# Minibinder variants against ribosomal RNA large subunit methyltransferase H

The target is ribosomal RNA large subunit methyltransferase H from Mirini.

Target sequence: MVWLLALLVSYAFVGLQATPSEDLVDEMIYELNQDLLNKHQDMVEIPAIDEKLEKKILGHKVNVVEFKGEGGWFRNASTIRRTGSLAMDQGNTSLTLGVSLGLQDVEFGFEYYHIKFLNIGYHGRLEASIGQNSIYAHMTMSFPESGPCKTTVDQLEVQALDKIHLKLTGRSKIPDKLFSLIAQHLANGYHRKIAHAVSEKLTDAAKQVLAKHEICDQFLL

Starting binder: SEELRMLLAFFMRLYGEMQQYMRLLRNMYGYKRRRLAELLRMRRTREVRRKIRRIRRKIRRVRRKMRQLRATMRIVQIIMRILIANM

Predicted structure:
């Protein structure tokens, strides 16, 4: 008897809670993409590479390859789409919204690379495609007792850049083992610098879009 | 008596969650009322009139949810009082 009342009351309470609007979120994503395009920020500058790649020989670390990259770029940042369901939670006088996002047809590269191994140099242009990516966005709408509604971008982060397919051009063919070492470096470590640079650009754009739109007026049933 | 204590703890937790949601609804209601006041002071263009209609609908929805939540909270209070009286 009393446990049936507990179920009925819990069900009634769940029915009173706010539900997320996927259409509103998708509209904000469209506005974010347009803002990036209009400001020519769909191409993002990425950090240079200046690394000495190490190998262990008889327990000692030896630098075997120098790898430099300059004029770094990342493109198609303005292809944001939602890739999952919305998660909405209630905080203390706030609503939080989490959403999974992705980019389409993303690539990066360097206008100039230089790879040196055993005093032999290779140089040219580096390009790479990124076969999979994931982005996580989390935002908070706060309704203080008095004053304006506040919105914040808590997190907008590129969490994964996977399936990197490398292409190097130049006058000299790079040995397969050297090519593989460079590809592993990009996939195992450097991609995090790309993720950081893109995350910062997307966060700045999202903050501007949220500041221009009356999102607090639209989010309650 | 152990079952009664478990039930009371459940309803106390649920009531606390309802109180938190009521505070959120009250603050949303206050924000929307202040926003309506701002819109009513603006020149009545077609766009401003549309925004006024929209915010008034949202105010009614929040008020309705607050009434429903208040009624549910009263039921939980009665249940908790009955449980305490039988301990």
């Amino acid at each position: 008897m009393v446990w049936l009342l507990a179920l009925l009351v819990s069900y009634a309470f769940v029915g009173l809670q706010a539900t997320p609007s996927e259409d509103l979120v998708d509209e904000m994503i469209y506005e974010l993409n347009q803002d990036l395009l209009n400001k020519h920020q769909d191409m993002v500058e990425i950090p240079a590479i200046d690394e000495k790649l190490e190998k262990k020989i008889l327990g000692h670390k030896v630098n075997v390859v120098e790898f430099k990259g300059e004029g770094g770029w990342f493109r198609n940042a303005s292809t944001i789409r939602r890739t999952g369901s919305l998660a909405m939670d209630q905080g203390n006088t706030s609503l939080t919204l989490g959403v999974s996002l992705g980019l389409q047809d993303v690539e990066f590269g360097f206008e100039y690379y230089h790879i040196k191994f055993l005093n032999i140099g290779y140089h040219g242009r580096l390009e790479a495609s990124i076969g999979q990516n994931s982005i996580y966005a989390h935002m908070t709408m706060s309704f203080p007792e008095s004053g304006p509604c506040k919105t914040t971008v808590d997190q907008l982060e590129v969490q994964a850049l996977d399936k990197i397919h490398l292409k190097l051009t130049g006058r000299s063919k790079i040995p397969d083992k050297l090519f593989s070492l460079i590809a592993q470096h990009l996939a195992n470590g450097y991609h995090r610098k790309i993720a950081h640079a893109v995350s910062e650009k997307l966060t700045d754009a999202a903050k501007q879009v949220l500041a221009k739109h009356e999102i607090c007026d639209q989010f309650l049933l | 008596s152990e079952e009664l204590r478990m039930l009371l703890a459940f309803f106390m937790r649920l009531y606390g969650e309802m109180q938190q949601y009521m505070r959120l609804l009250r603050n949303m209601y206050g924000y929307k009322r202040r926003r309506l006041a701002e819109l009513l002071r603006m020149r009545r263009t077609r766009e401003v009139r549309r925004k006024i209609r929209r915010i008034r609908r949202k105010i009614r929805r929040v008020r309705r949810k607050m009434r429903q939540l208040r009624a549910t909270m009263r039921i939980v209070q009665i249940i908790m009082r009955i449980l305490i009286a039988n301990m």

All structures and effects described here are computed, and none has been confirmed by experiment.

## Step 1: Gln14 and Arg27

With glutamine in place of Leu14 and arginine in place of Asn27, the binder is predicted to bind far more weakly. In the starting design, Leu14 rests on the target's Val9 and Phe13, while Asn27 hydrogen-bonds to the backbone of target Phe143. The variant cannot be placed reliably, so contacts do not explain the loss, and the start remains the running best.

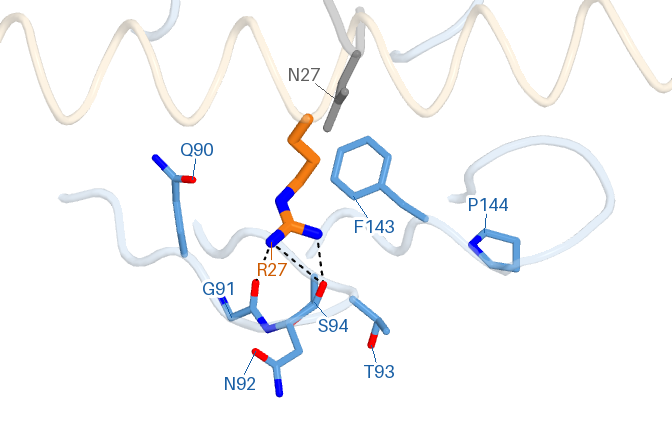
Arginine in place of Asn27 near target Thr93, Phe143 and Pro144, with the old side chain gray, the new one orange and target residues blue. Dashes in these pictures mark polar contacts in a single prediction; the text counts only contacts that most of the models share.

## Step 2: Glu14

Glutamate in place of Leu14 leaves predicted affinity about the same and is not kept. Leucine's packing against target Val9 and Phe13 gives way to glancing contact with Ser10 and Phe13. The binder's Phe11 now reaches target Val9, which may compensate.

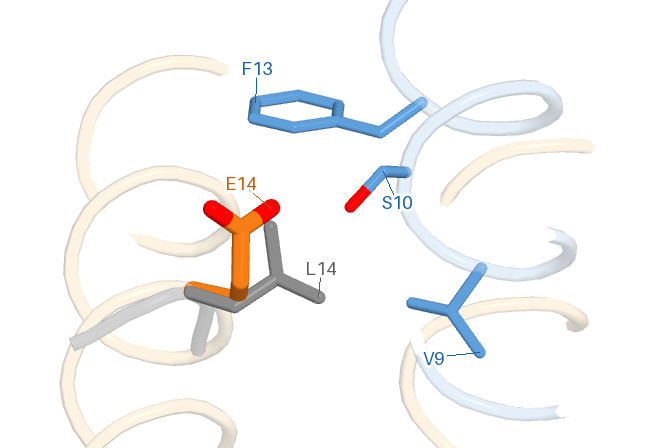
Glutamate in place of Leu14, beside target Val9, Ser10 and Phe13.

## Step 3: Trp21 and Arg27

Tryptophan in place of Tyr21 and arginine in place of Asn27 make little difference to predicted binding, and neither is retained. Tryptophan preserves the packing around target Phe13, Leu16 and Gln90 but loses a hydrogen bond to the Ala18 backbone. Arginine keeps the backbone bond to target Phe143, so it seems tolerable, at least in this pairing.

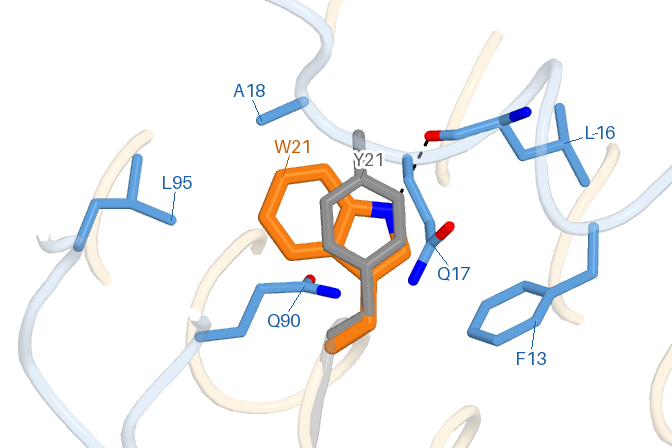
Tryptophan in place of Tyr21, among target Phe13, Leu16, Gln17, Ala18 and Gln90.

## Step 4: Leu28 and Val69

Leucine in place of Met28 and valine in place of Leu69 give a far poorer predicted binder and are dropped. In the running best, Met28 lies against target Leu95, Phe143 and Leu220, and Leu69 against target Phe13 and Leu16. Both replacements are hydrophobic, so shape or reach may matter, but there is no dependable model of this complex to check.

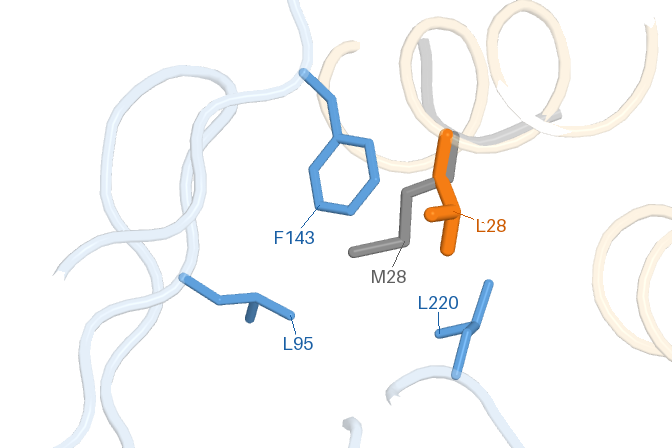
Leucine in place of Met28, overlaid on the earlier design's pose near target Leu95, Phe143 and Leu220.

## Step 5: Asp17 and Asn21

Predicted affinity is lower with aspartate in place of Glu17 and asparagine in place of Tyr21, so the running best stands. Both still touch target Phe13, but asparagine gives up tyrosine's packing on target Leu16 and Gln90 and its bond to the Ala18 backbone. Losing the ring is a plausible cause, though the mutations are not separated.

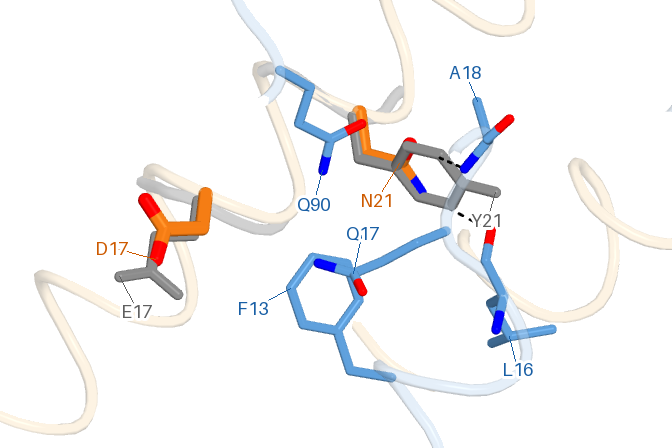
Asparagine in place of Tyr21 and aspartate in place of Glu17, with target Phe13, Leu16 and Gln90.

## Step 6: Glu31 and Glu69

With glutamate in place of both Tyr31 and Leu69, the design is predicted to bind much more weakly and is set aside. Tyr31 ordinarily sits against target Phe143, Pro148, Cys149 and Cys216 and hydrogen-bonds to Asp217, while binder Leu69 covers target Phe13 and Leu16. No reliable pose emerges, but carboxylates probably suit these largely nonpolar patches poorly.

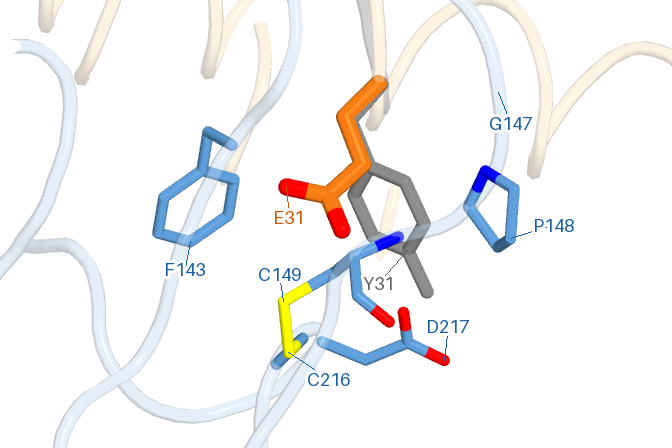
Glutamate in place of Tyr31, overlaid on the earlier design's pose near target Phe143, Cys149, Cys216 and Asp217.

## Step 7: Leu72

Leucine in place of Thr72 makes a better predicted binder, which becomes the running best. Threonine only grazes target Val9 and Leu16, whereas leucine settles onto Val9, Ala12 and Phe13. These form a hydrophobic face of a target helix, which the larger, nonpolar side chain probably covers more fully.

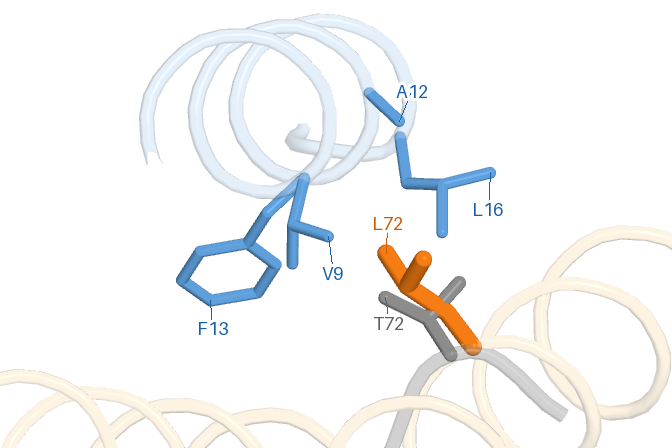
Leucine in place of Thr72, with target Val9, Ala12, Phe13 and Leu16.

## Step 8: Val34 and Met51

Valine in place of Arg34 and methionine in place of Lys51 lower predicted affinity sharply and are discarded. Arg34's hydrogen bond to the backbone of target Gly147 disappears, as does Lys51's salt bridge to target Glu214, and neither replacement holds a steady contact. Binder Tyr31 also slips off target Phe143 and Cys216, so the damage may extend beyond the mutated sites.

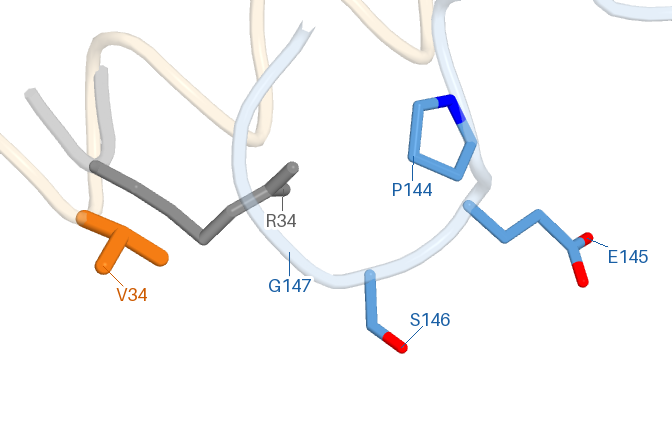
Valine in place of Arg34, beside target Pro144, Glu145, Ser146 and Gly147.

## Step 9: Leu18 and Leu20

Leucine in place of both Met18 and Gln20 yields a poorer predicted binder that is not carried forward. Position 18 still meets target Phe13, but position 20 now only brushes target Asn92, and binder Leu69 loses its contact with Phe13. Leucine may suit the polar Asn92 loop less well than glutamine, although either mutation could be responsible.

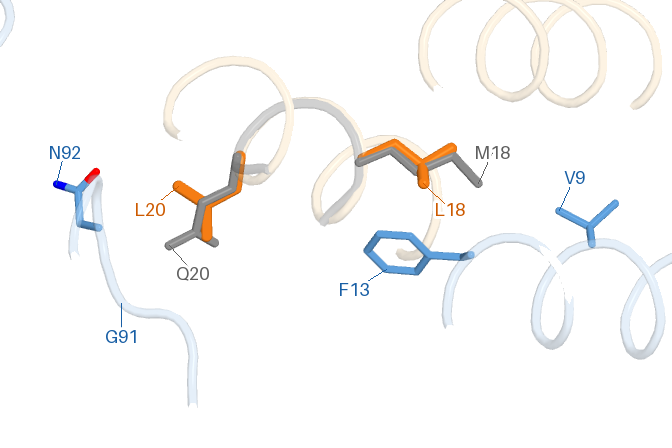
Leucine in place of Gln20 and Met18, with target Val9, Phe13, Gly91 and Asn92.

## Step 10: Ala7 and Tyr32

With alanine in place of Leu7 and tyrosine in place of Lys32, the design is predicted to bind more tightly and becomes the running best. Alanine retains the contacts with target Val2 and Trp3, while tyrosine, like lysine, hardly touches the target. The binder's Met6 and Phe10 now reach target Trp3, and its Phe11 reaches target Leu5. A smaller residue 7 may let the helices nestle together, but neither mutation is tested alone.

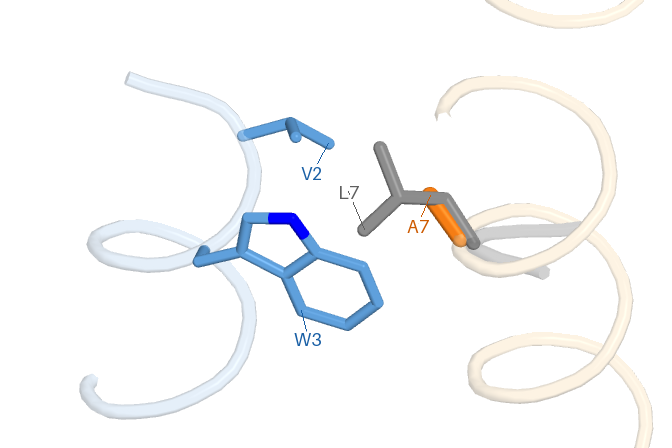
Alanine in place of Leu7, beside target Val2 and Trp3.

## Step 11: Leu51

Predicted affinity is essentially unchanged by leucine in place of Lys51, and lysine stays. Leucine merely skims target Asp217, and target Glu214 loses its salt bridges to both Lys51 and Arg35 of the binder. Those bridges appear dispensable, which makes the loss of Arg34 the likelier problem in step 8.

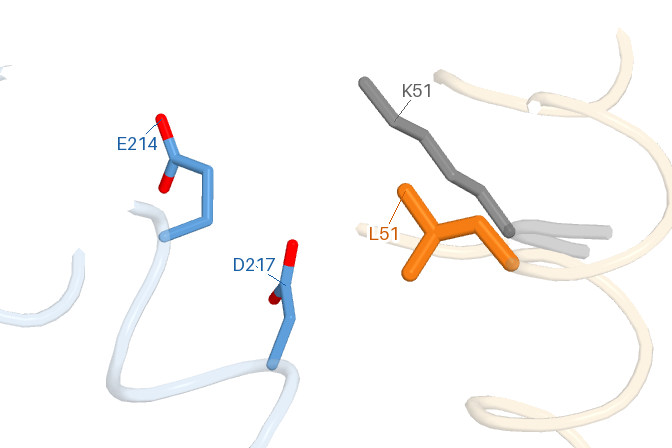
Leucine in place of Lys51, near target Glu214 and Asp217.

## Step 12: Gln17 and Phe32

Glutamine in place of Glu17 and phenylalanine in place of Tyr32 give a comparable predicted binder, leaving the running best as it is. Residue 17 still leans on target Phe13, and residue 32 remains in faint contact with target Cys216. Neither the glutamate's charge nor the tyrosine's hydroxyl seems important.

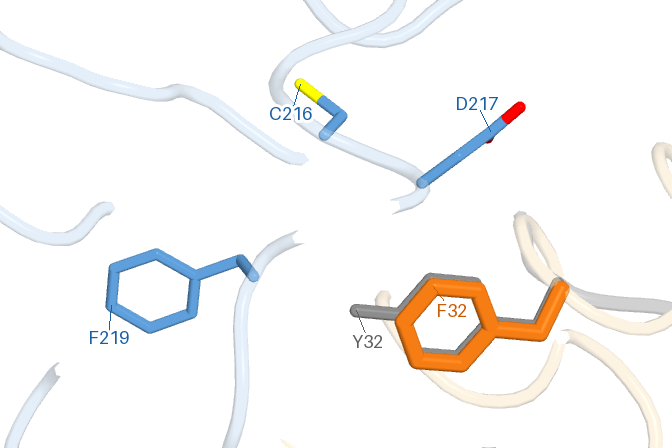
Phenylalanine in place of Tyr32, near target Cys216, Asp217 and Phe219.

## Step 13: His69

With histidine in place of Leu69, the binder is predicted to bind more weakly, so leucine stays. Histidine keeps the contact with target Phe13 but loses Leu16. A flat, polar ring probably fits this hydrophobic pair less well, consistent with the poorer predictions for variants carrying valine or glutamate here.

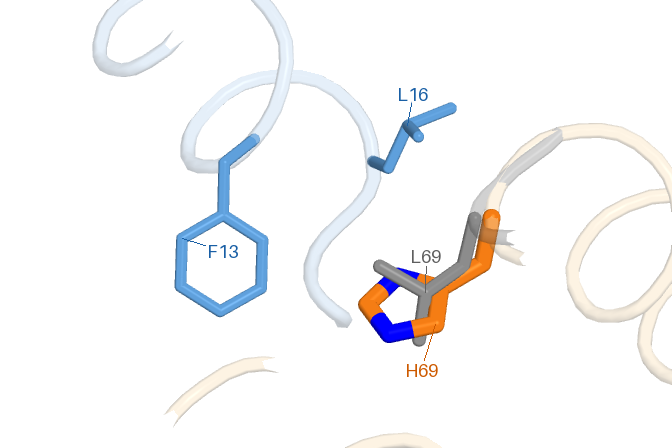
Histidine in place of Leu69, with target Phe13 and Leu16.

## Step 14: Ile28 and Trp61

Predicted affinity is higher with isoleucine in place of Met28 and tryptophan in place of Arg61, and both join the running best. Methionine touches target Leu95, Phe143 and Leu221, of which isoleucine keeps only Phe143. Arginine scarcely reaches target Leu220, whereas tryptophan lies against Ala18. Binder Lys58 also gains a hydrogen bond to the target's Leu220 backbone, and binder Lys65 meets target Leu16. These gains may outweigh the lost packing, but each mutation's share is unknown.

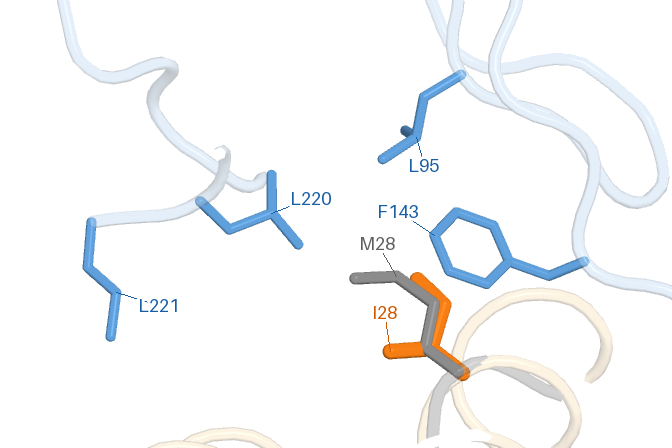
Isoleucine in place of Met28, with target Leu95, Phe143, Leu220 and Leu221.

## Step 15: Trp11 and Glu21

Tryptophan in place of Phe11 and glutamate in place of Tyr21 produce a much poorer predicted binder and are not kept. Tryptophan retains target Leu5 and Ala6 and adds Val9, but binder Glu3 and Met6 lose target Trp3. Glutamate forfeits tyrosine's packing on target Leu16 and Gln90 and its backbone hydrogen bonds. As in step 5, the missing ring is a likely cause, though the bulkier residue 11 may contribute.

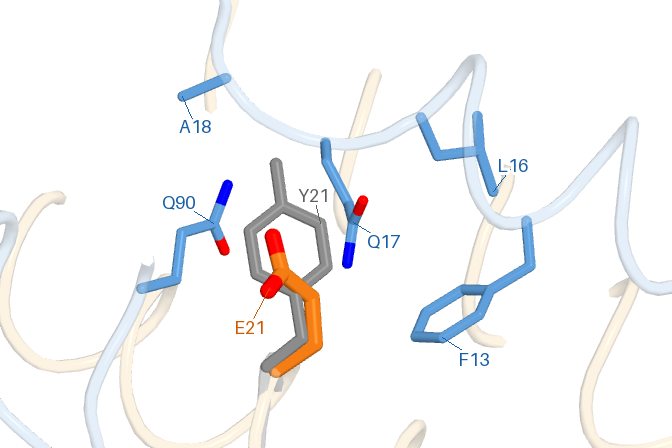
Glutamate in place of Tyr21, among target Phe13, Leu16, Gln17, Ala18 and Gln90.

## The overall design and what the predictions favor

The best design comes from step 14 and is predicted to bind far more tightly than the start. Its new residues are Ala7, Ile28, Tyr32, Trp61 and Leu72.

Final binder: SEELRMALAFFMRLYGEMQQYMRLLRNIYGYYRRRLAELLRMRRTREVRRKIRRIRRKIRWVRRKMRQLRALMRIVQIIMRILIANM

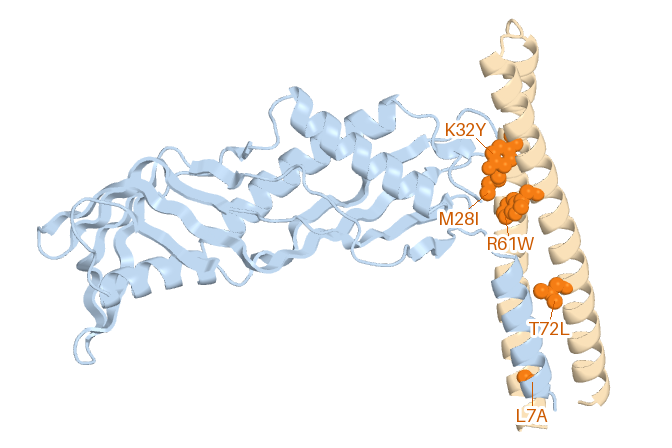
The final complex, with the target pale blue, the binder pale orange and side chains that differ from the start as orange spheres.

The predictions favor hydrophobic cover for the target helix bearing Val9, Ala12, Phe13 and Leu16. Leucines at binder positions 69 and 72 have the clearest support, since both positions are tested alone. Paired mutations suggest an aromatic ring at 21, tyrosine at 31 beside target Phe143, and arginine at 34 to bond with the neighboring loop's backbone. Alanine at 7 with tyrosine at 32, and isoleucine at 28 with tryptophan at 61, are favored as pairs.

Binder positions 14, 17 and 51 tolerate some substitutions, and salt bridges to target Glu214 seem to add little. The predictions argue against small polar or acidic residues at binder position 21, polar residues at 69, and the tested pairs that remove Tyr31 or Arg34. Even conservative changes, such as leucine at 28 with valine at 69, can carry a large predicted cost.